A tyrosine on a loop is the landmark of the site we are looking at. It belongs to our target, a bromodomain-containing protein from Cafeteria roenbergensis, and it shares the site with a tryptophan and several acidic residues. The binder is an antibody Fv. All the structures and binding effects here come from computation, and none has been measured.

Here is the target: MSGDAAAAMLRLRLLQYLARIRRDDCYGLLNDEVNPEEVPGYADVIKQPMAWETMHKKILANEYDSIGAFEADFRLTCDNAMTFNAADTPWHEVATALLKAHGGLRKDSG

And here is the starting antibody: VH: EVQLQQSGADLVKPGASVKLSCTASGFDFTRLGIHWVKQRPEQGLEWIGRIFPTFDLIKYDPKFQGKATITTDTSSNTAYLQLSSLTSEDTAVYYCASWSLNKIDNKNYWGQGTSVTVSS VL: DIQMTQSPASLSASVGETVTITCRASGNIRNYLAWYQQKQGKSPQLLVYSASNLADGVPSRFSGSGSGTQYSLKINSLQPEDFGSYYCQHSYSYPLTFGGGTKLEIK

The two are predicted to dock like this:
């Protein structure tokens, strides 16, 4: 199988995984990267921002070479939300639930 | 067209329980949380709690912990509010609503309300 | 828990006047604030979301403003259909508390 064919198959699979994640984040709470200018203190706490839309663009640009690399960004997105936001907020709650529901993507992809 | 249709009015005795229903049509309510809101006669709105049906995640205002129980039946697109150990303070109109929690989405739907009267 | 203090509790005004209703949050709610209008006997209807965005179909005489802990709803050139009750609500943290409401009556 050519490298182009393998990359195309991975991209399709990752788009399907992202679509399920976005479906479950029904309010899109984690869809866009936080703008540090609008949220004081964010950049002091979160050193590697990530979001579903950023991951979408990375899929389209073939920046993921594995399901594991994609899962790392998924976990980063949720971990950032749980680190920055207090437990009694919607962002923390949804991030916790998404990690529980989708935390084994590379194991379930078989 | 999106609708939240609530069950009809109830007259109940003190100490009993009541279970109110809210059925969604025109959208998959598992895609939006269902909120319950209380309004006593001539009073303001009080948020009771919310369920995210996708995750079966429920939050209550602490004031309603033990009084209110929120459940769903996803096969019928229906959410329920059960109120227990009723007193006259539970006499109110109860609304179900579905709305977004993010800054950029203006989806906001309300049921017509269900009147509950607790009388001795 | 974040509490919402809404003022005034009641307000009398004439058609054509401009009124302002305010809400103060006990903690920063970062513009996660909505305004609702409720006519007697009816369900609440969304007017403003995210502090300053008008909901679909809401006349431009309504405007929301504020940030942090201080928020306002302004109604320019009151019309007969604007009389009723108004509520703010935050959605920043649980519980998602409403303000106490403002009853707007015709003078």
């Amino acid at each position: 199988m050519s490298g182009d064919a393998a990359a195309a198959m991975l991209r399709l699979r990752l788009l399907q995984y992202l679509a399920r994640i976005r479906r479950d984040d029904c309010y899109g709470l984690l869809n866009d990267e936080v703008n540090p200018e609008e949220v004081p203190g964010y950049a002091d706490v979160i050193k590697q921002p990530m979001a579903w839309e950023t991951m979408h663009k990375k899929i389209l640009a073939n920046e993921y070479d594995s399901i594991g690399a994609f899962e790392a960004d998924f976990r980063l997105t949720c971990d950032n939300a749980m680190t920055f936001n207090a437990a009694d907020t919607p962002w923390h709650e949804v991030a916790t639930a998404l990690l529980k529901a989708h935390g084994g993507l590379r194991k379930d992809s078989g | 067209e999106v609708q939240l249709q609530q069950s009809g009015a109830d007259l109940v005795k003190p100490g009993a329980s009541v279970k109110l229903s809210c059925t969604a049509s025109g959208f998959d309510f598992t895609r939006l949380g269902i909120h319950w809101v209380k309004q006593r006669p001539e009073q303001g709105l009080e948020w009771i709690g919310r369920i995210f049906p996708t995750f079966d995640l429920i939050k209550y205002d602490p004031k309603f912990q033990g009084k209110a129980t929120i459940t769903t039946d996803t096969s019928s697109n229906t959410a329920y509010l059960q109120l227990s150990s009723l007193t006259s303070e539970d006499t109110a109109v109860y609304y179900c609503a579905s709305w977004s929690l993010n800054k950029i989405d203006n989806k906001n739907y309300w049921g017509q309300g269900t009147s509950v009267t607790v009388s001795s | 828990d974040i509490q919402m203090t809404q003022s005034p509790a009641s307000l009398s005004a004439s058609v054509g006047e401009t009124v302002t209703i305010t809400c103060r949050a006990s903690g920063n709610i970062r513009n996660y604030l909505a305004w609702y209008q409720q006519k007697q006997g009816k369900s609440p209807q969304l007017l403003v979301y995210s502090a300053s965005n008008l909901a679909d179909g809401v006349p431009s005489r309504f405007s929301g403003s504020g940030s942090g802990t201080q928020y306002s709803l302004k109604i320019n050139s009151l019309q007969p259909e604007d009389f009723g009750s108004y509520y703010c609500q935050h959605s920043y943290s649980y519980p998602l508390t409403f303000g106490g409401g403002t009853k707007l009556e015709i003078k």

Residues are numbered sequentially along each chain, not by an antibody convention. Our tyrosine is target Tyr27, and all three heavy-chain CDRs meet it. CDR-H2 also reaches target Asp24 and Glu93, while the light chain covers the target from Asp88 to Trp91 and joins in at Glu93. Each mutant is made from, and compared with, the best design so far, which we call the parent.

## Heavy-chain F55Y

We begin with heavy-chain F55Y, which is expected to hurt. In the parent, this CDR-H2 phenylalanine lies against target Asp24, Ala97 and Leu98. Tyrosine adds a hydrogen bond to Asp24 and trades Leu98 for Ala101, but the pose shifts, and heavy-chain Leu32 comes away from target Tyr27. Making room for the hydroxyl may cost more than the hydrogen bond returns. We keep the parent.

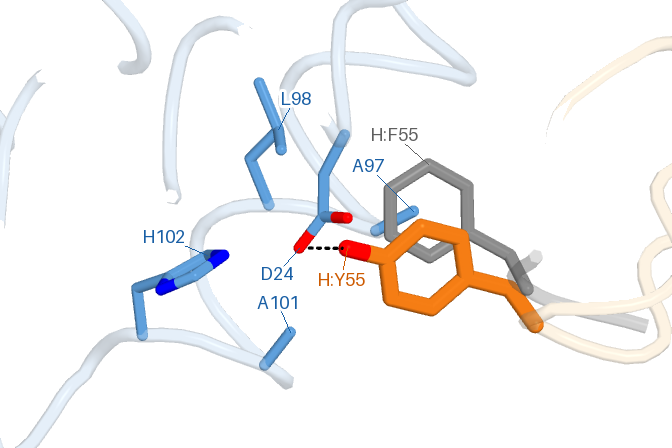
Heavy-chain F55Y, with the old side chain in gray, the new one in orange, and target Asp24, Ala97, Leu98, Ala101 and His102 in blue. The close-ups each come from a single predicted structure, whose polar contacts are dashed; a bond that most other predictions lack is treated as absent in the text.

## Light-chain Y94K

Light-chain Y94K is predicted to be strongly deleterious. This CDR-L3 tyrosine rests on target Thr89, Pro90 and Glu93, hydrogen-bonds to Glu93, and pairs its backbone with that of target Asp88. Lysine could in principle complement the glutamate, yet the mutant cannot be placed reliably on the target. A flexible, charged chain is presumably a poor substitute for the ring, so tyrosine stays.

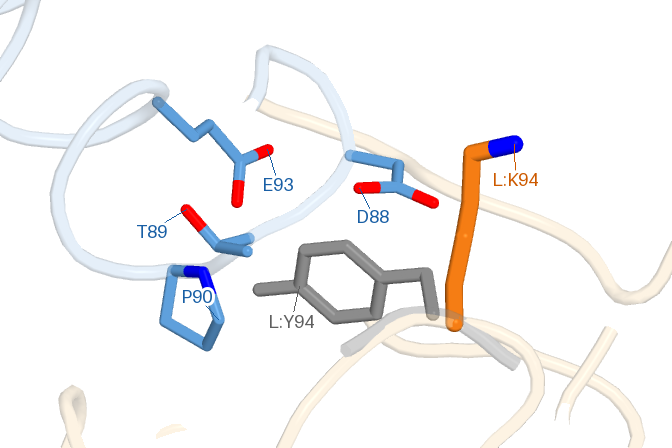
Light-chain Y94K laid onto the parent's pose, beside target Asp88, Thr89, Pro90 and Glu93.

## Heavy-chain L57Y

With heavy-chain L57Y, the antibody is expected to be a much weaker binder. The parent's leucine, in CDR-H2, sits against target Glu93. The mutant yields no trustworthy pose, so we have no new contacts to inspect. One possibility is that an aromatic ring is too large for this spot. We leave the edit behind.

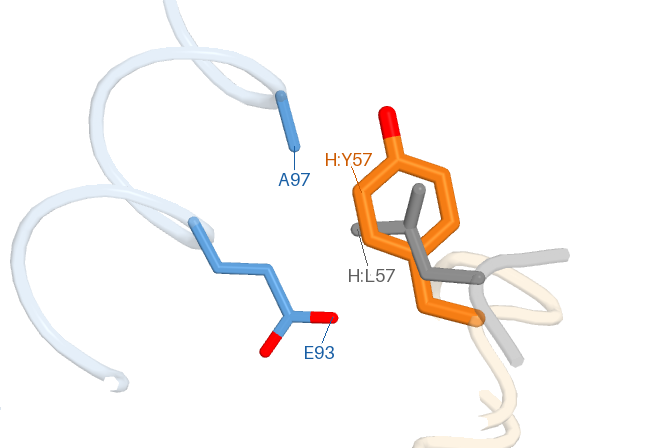
Heavy-chain L57Y with target Glu93 and Ala97.

## Light-chain R30V

The light-chain R30V mutant underperforms in silico by a wide margin. The CDR-L1 arginine only grazes target Val39 and Phe84, and valine is just as marginal at target Glu38. Elsewhere, heavy-chain Leu32 loses touch with target Tyr27. These small changes do not explain so large a drop, though the positive charge might matter near an acidic surface. Arginine remains.

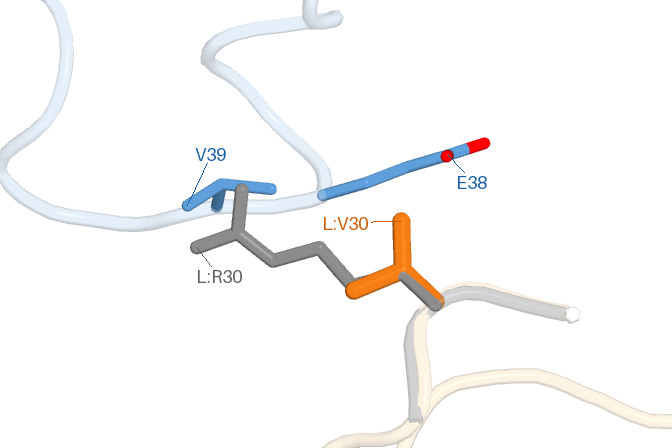
Light-chain R30V near target Glu38 and Val39, with the parent laid onto the mutant's pose.

## Light-chain Y94M

Light-chain Y94M is expected to hurt badly. No dependable arrangement emerges to replace the tyrosine's contacts with target Asp88, Thr89, Pro90 and Glu93. Methionine is uncharged, so lysine's charge is unlikely to be the whole story at this position. Both lack the flat ring and its hydroxyl, and we stay with the parent.

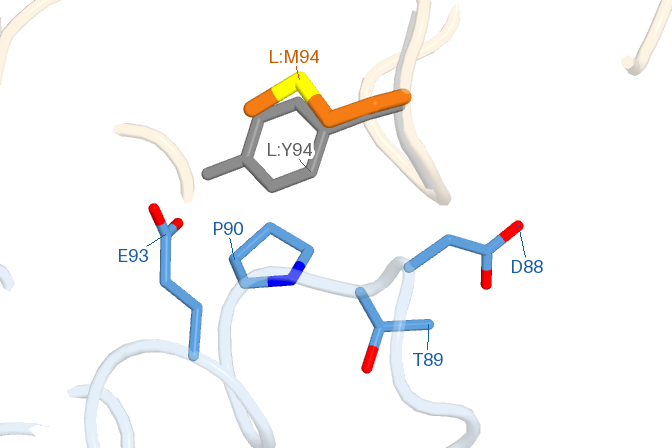
Light-chain Y94M superimposed on the parent's pose, with target Asp88, Thr89, Pro90 and Glu93.

## Heavy-chain F52W

Heavy-chain F52W is predicted to be neutral. Phenylalanine at this CDR-H2 position leans on target Tyr27. The larger tryptophan keeps that contact and extends to target Glu93 and Val94, while heavy-chain Leu101 lets go of Tyr27. The gain and the loss may simply cancel, and the edit is not carried forward.

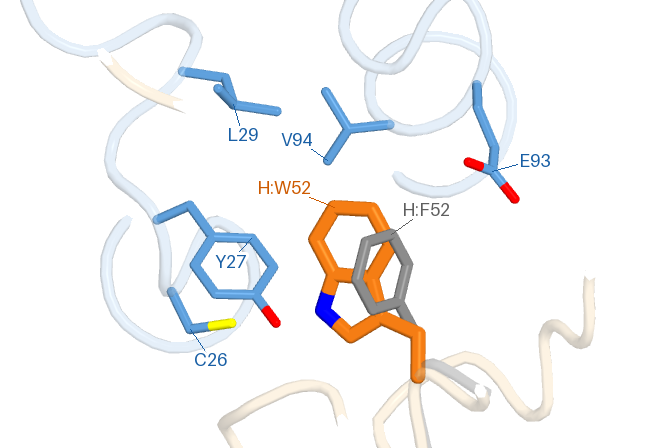
Heavy-chain F52W among target Cys26, Tyr27, Leu29, Glu93 and Val94.

## Heavy-chain K107F

With heavy-chain K107F, the modelled interface improves. Notice that neither lysine nor phenylalanine at this CDR-H3 position makes a lasting contact with the target. The changes are elsewhere: heavy-chain Ser98 gains a hydrogen bond to target Tyr27, heavy-chain Trp99 settles against the same residue, and heavy-chain Arg31 meets target Cys26. In exchange, heavy-chain Leu32 and Leu101 leave Tyr27, and Leu101 also leaves target Pro90.

The edit seems to act indirectly, perhaps by reshaping the loop around the target's tyrosine. This mutant becomes the parent.

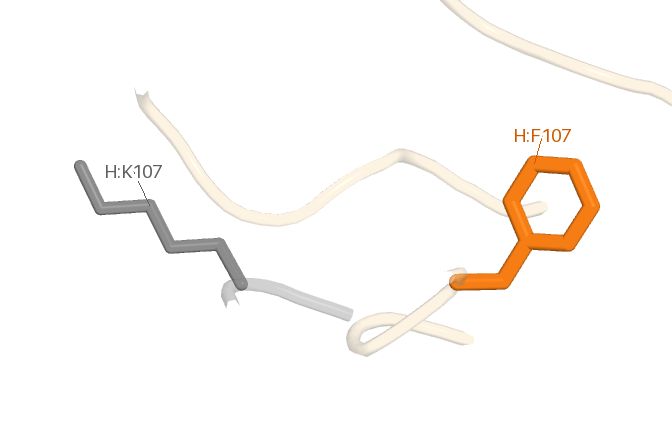
Heavy-chain K107F, with the earlier binder laid onto the new pose and no target residue near enough to draw.

## Heavy-chain F55I

Heavy-chain F55I is expected to help. Isoleucine keeps the contact with target Asp24 but gives up the ring's reach to Ala97 and Leu98. Heavy-chain Arg31 also stops pressing against target Arg23 and Cys26. Lost contacts hardly explain a gain, but alongside the tyrosine result, they suggest that a smaller, aliphatic side chain fits here with less strain. The parent now carries heavy-chain F55I/K107F.

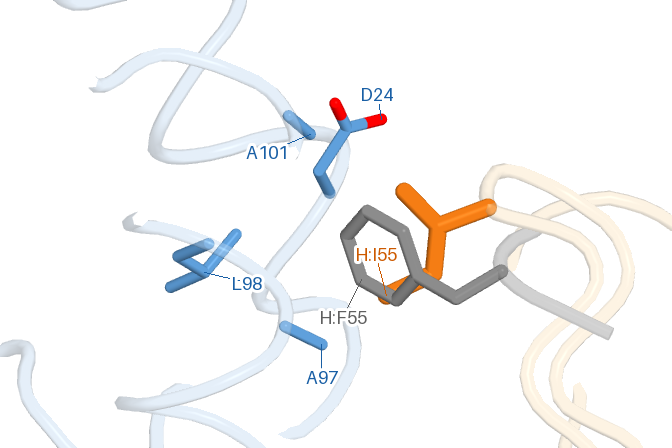
Heavy-chain F55I with target Asp24, Ala97, Leu98 and Ala101.

## Heavy-chain I104V

With heavy-chain I104V, the modelled interface deteriorates sharply. In the current parent, this CDR-H3 isoleucine nestles among target Tyr27, Leu29, Pro90 and Trp91, a hydrophobic patch joining two stretches of the target chain. Valine is just one carbon smaller, yet it only brushes Leu29 and Trp91. The patch appears to need the full reach of isoleucine, which we keep.

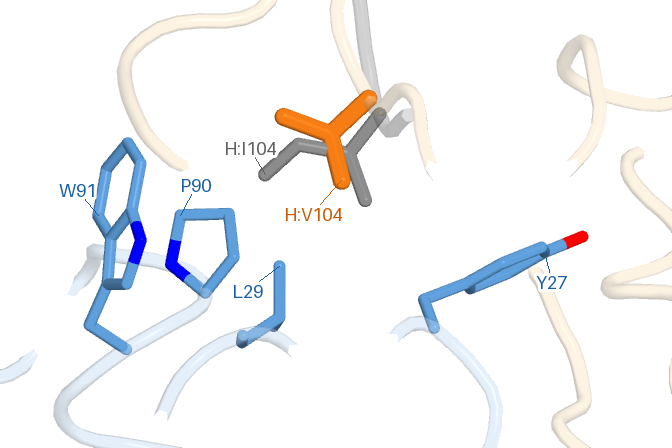
Heavy-chain I104V among target Tyr27, Leu29, Pro90 and Trp91.

## Light-chain Y94R

The light-chain Y94R mutant is expected to be a far weaker binder. Arginine preserves the backbone hydrogen bond to target Asp88, lies against that residue, and forms a salt bridge with target Glu93. Heavy-chain Phe52 and Leu57 even pick up target Val94. What disappears is the tyrosine's packing against target Thr89 and Pro90. We can infer that pairing with the glutamate does not make up for the ring, and the parent stands.

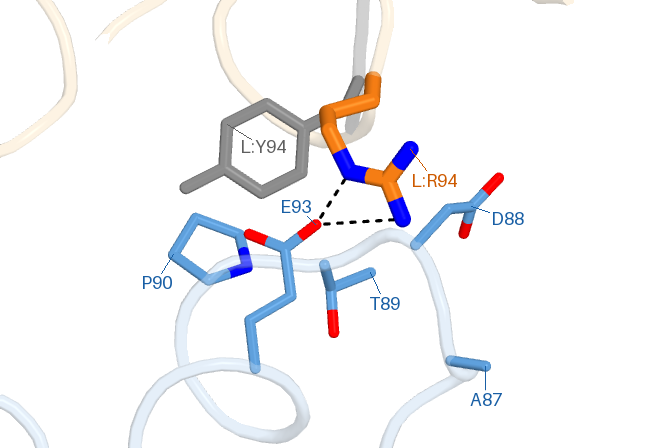
Light-chain Y94R beside target Ala87, Asp88, Thr89, Pro90 and Glu93.

## Light-chain Y94I

Light-chain Y94I underperforms severely in silico. Where tyrosine has a defined seat on target Thr89, Pro90 and Glu93, the isoleucine mutant's placement is too uncertain to interpret. Taken with lysine, methionine and arginine, this suggests that neither hydrophobicity nor positive charge is enough here. Again we retain tyrosine.

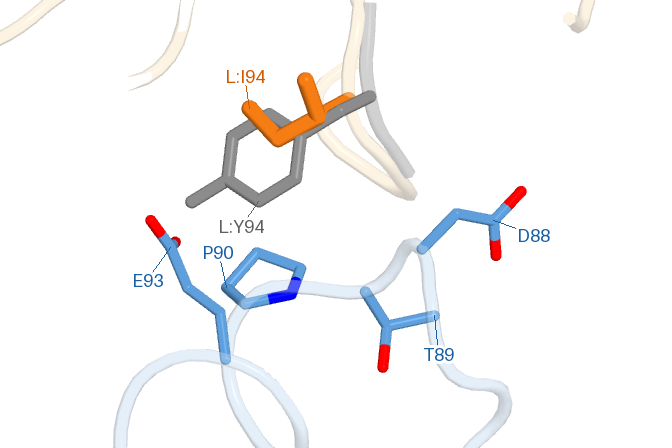
Light-chain Y94I overlaid on the parent's pose, with target Asp88, Thr89, Pro90 and Glu93.

## Heavy-chain G33N

Heavy-chain G33N is predicted to be highly deleterious. This CDR-H1 glycine hydrogen-bonds to target Tyr27 through its backbone. Asparagine keeps the bond and adds packing against Tyr27, while heavy-chain Lys59 slips off target Glu93. The contacts alone do not account for the size of the penalty. A side chain may crowd the tyrosine or strain the loop, so glycine stays.

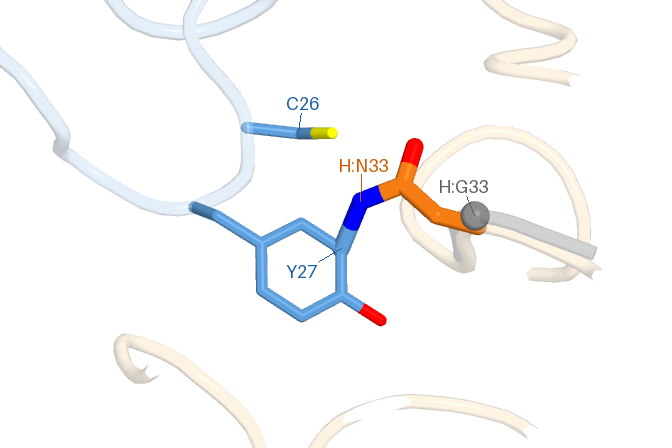
Heavy-chain G33N next to target Cys26 and Tyr27.

## Light-chain Y32I

Light-chain Y32I is expected to make little difference. Tyrosine at this CDR-L1 position rests against target Trp91, and isoleucine does the same. Compare that with the same substitution at light-chain position 94: here, a nonpolar surface seems sufficient, with or without a ring. With no clear gain, the parent is unchanged.

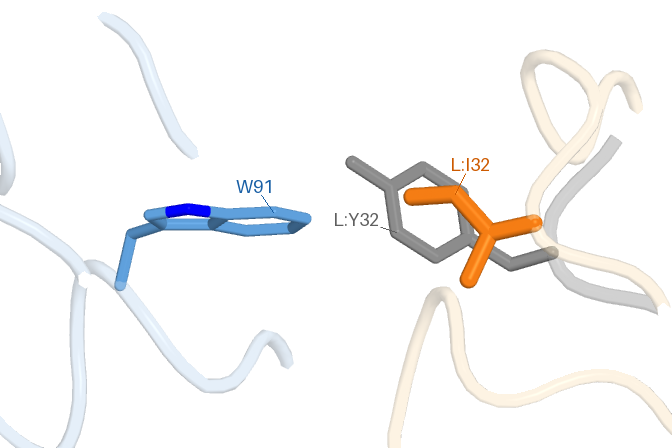
Light-chain Y32I with target Trp91.

## Heavy-chain T54H

Heavy-chain T54H gives what is expected to be a weaker binder. The CDR-H2 threonine touches target Asp24. Histidine keeps that contact, hydrogen-bonds to the Asp24 backbone and reaches target Cys26, so the contacts offer no obvious reason for the decline. Perhaps a larger polar ring is costly to fit and to strip of water. We set the edit aside.

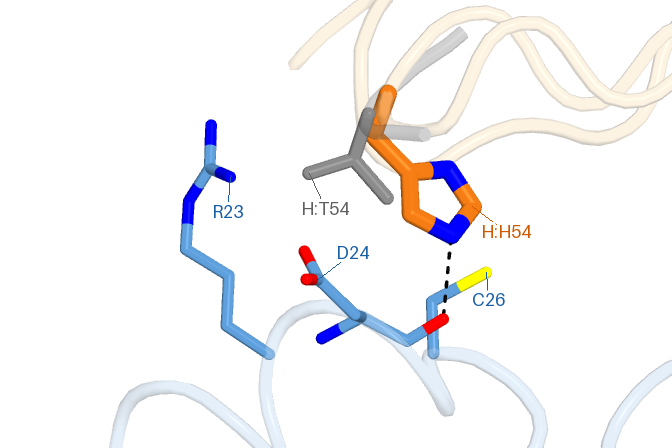
Heavy-chain T54H beside target Arg23, Asp24 and Cys26.

## Heavy-chain L32R

The heavy-chain L32R mutant underperforms in silico. In this parent the CDR-H1 leucine only skims target Tyr27, and arginine does no more. Over in CDR-H2, however, heavy-chain Thr54 loses target Asp24 and heavy-chain Lys59 loses target Glu93. The long, charged side chain may disturb how the neighbouring loop sits. Leucine remains.

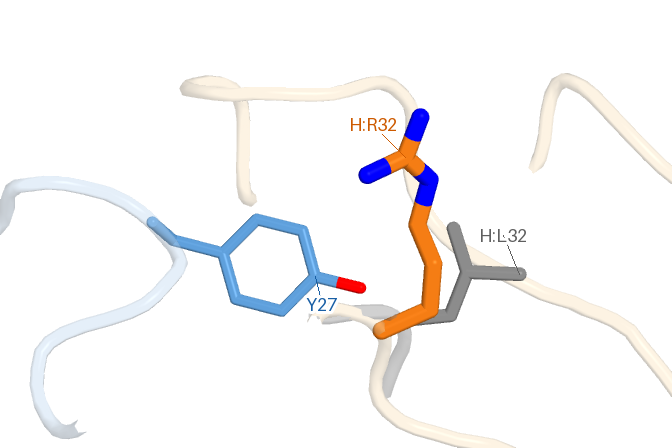
Heavy-chain L32R near target Tyr27.

## Heavy-chain L57F

Heavy-chain L57F is expected to hurt a great deal. Leucine now lies against target Glu93 and Ala97. Phenylalanine meets the same residues, but heavy-chain Lys59 loses its contact with Glu93. Since tyrosine also fares poorly here, the likely trouble is the bulk or shape of the ring, with or without a hydroxyl. We hold on to leucine.

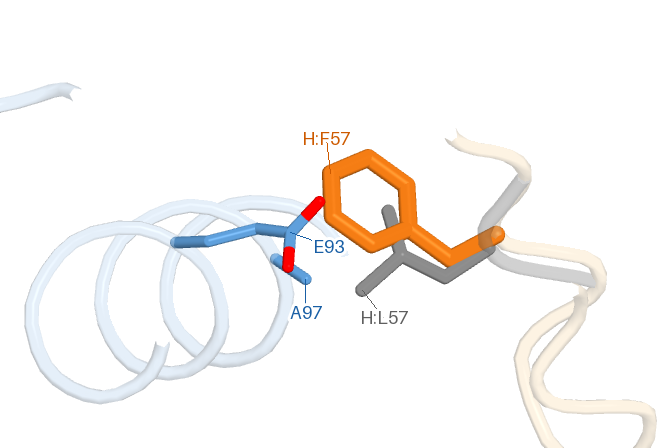
Heavy-chain L57F with target Glu93 and Ala97.

## Heavy-chain T54V

Heavy-chain T54V is predicted to be beneficial. Valine has nearly the shape of threonine, with a methyl in place of the hydroxyl, and its packing spreads from target Asp24 to include Arg23 and Cys26. Histidine reaches Cys26 too, so that contact alone is unlikely to be the reason. The spot appears to prefer something compact and nonpolar, and we carry this edit forward.

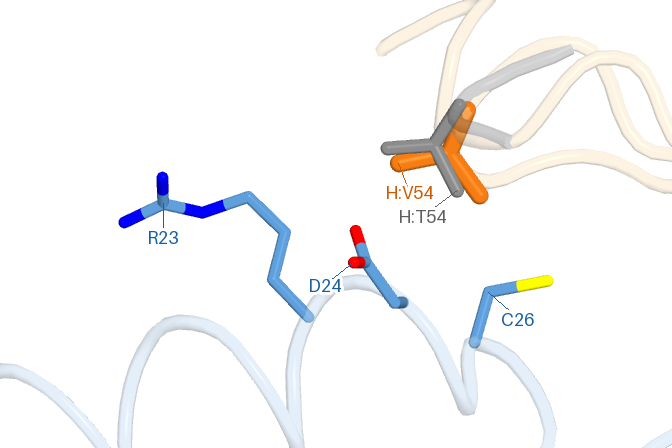
Heavy-chain T54V beside target Arg23, Asp24 and Cys26.

## What the target wants

The best design overall is heavy-chain T54V/F55I/K107F. It far outperforms the starting antibody in silico, and its interface is predicted with confidence.

Here is its sequence: VH: EVQLQQSGADLVKPGASVKLSCTASGFDFTRLGIHWVKQRPEQGLEWIGRIFPVIDLIKYDPKFQGKATITTDTSSNTAYLQLSSLTSEDTAVYYCASWSLNKIDNFNYWGQGTSVTVSS VL: DIQMTQSPASLSASVGETVTITCRASGNIRNYLAWYQQKQGKSPQLLVYSASNLADGVPSRFSGSGSGTQYSLKINSLQPEDFGSYYCQHSYSYPLTFGGGTKLEIK

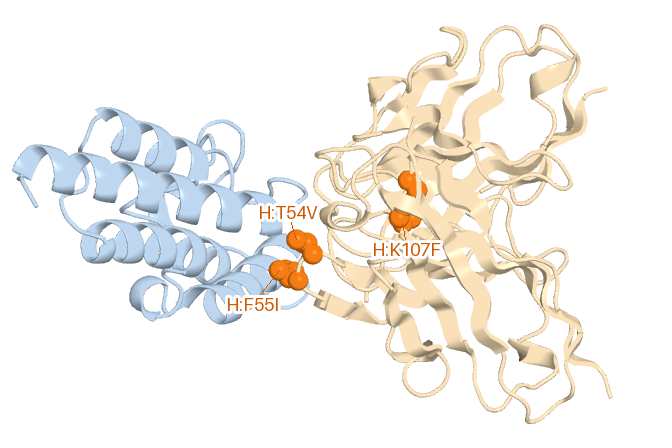
The whole final complex, with the target in pale blue, the binder in pale orange, and the side chains of heavy-chain T54V/F55I/K107F as orange spheres.

So what do the predictions favor? They favor a close fit around target Tyr27, with hydrogen bonds from heavy-chain Ser98 and the backbone of heavy-chain Gly33, and aromatic packing from heavy-chain Phe52 and Trp99. Phenylalanine at heavy-chain position 107 seems to support this arrangement indirectly. Heavy-chain Ile104 supplies the hydrophobic reach that links the tyrosine to target Leu29, Pro90 and Trp91.

Along CDR-H2, they favor branched aliphatic side chains: heavy-chain Val54 and Ile55 at target Asp24, and heavy-chain Leu57 at target Glu93 and Ala97, with heavy-chain Arg50 and Lys59 also engaging the glutamate. Light-chain position 94 prefers tyrosine to every replacement tried, probably because it both covers target Thr89 and Pro90 and hydrogen-bonds to Glu93. There is more freedom at light-chain position 32, which accepts isoleucine, and at heavy-chain position 52, which accepts tryptophan.

They argue against enlarging heavy-chain Gly33, shortening heavy-chain Ile104, or putting rings at heavy-chain positions 54, 55 and 57. Even at the fringe, they disfavor swapping light-chain Arg30 for valine or heavy-chain Leu32 for arginine. Above all, an added hydrogen bond or salt bridge is no guarantee of a gain on this surface, where the predictions appear to reward side chains of a fitting size and shape.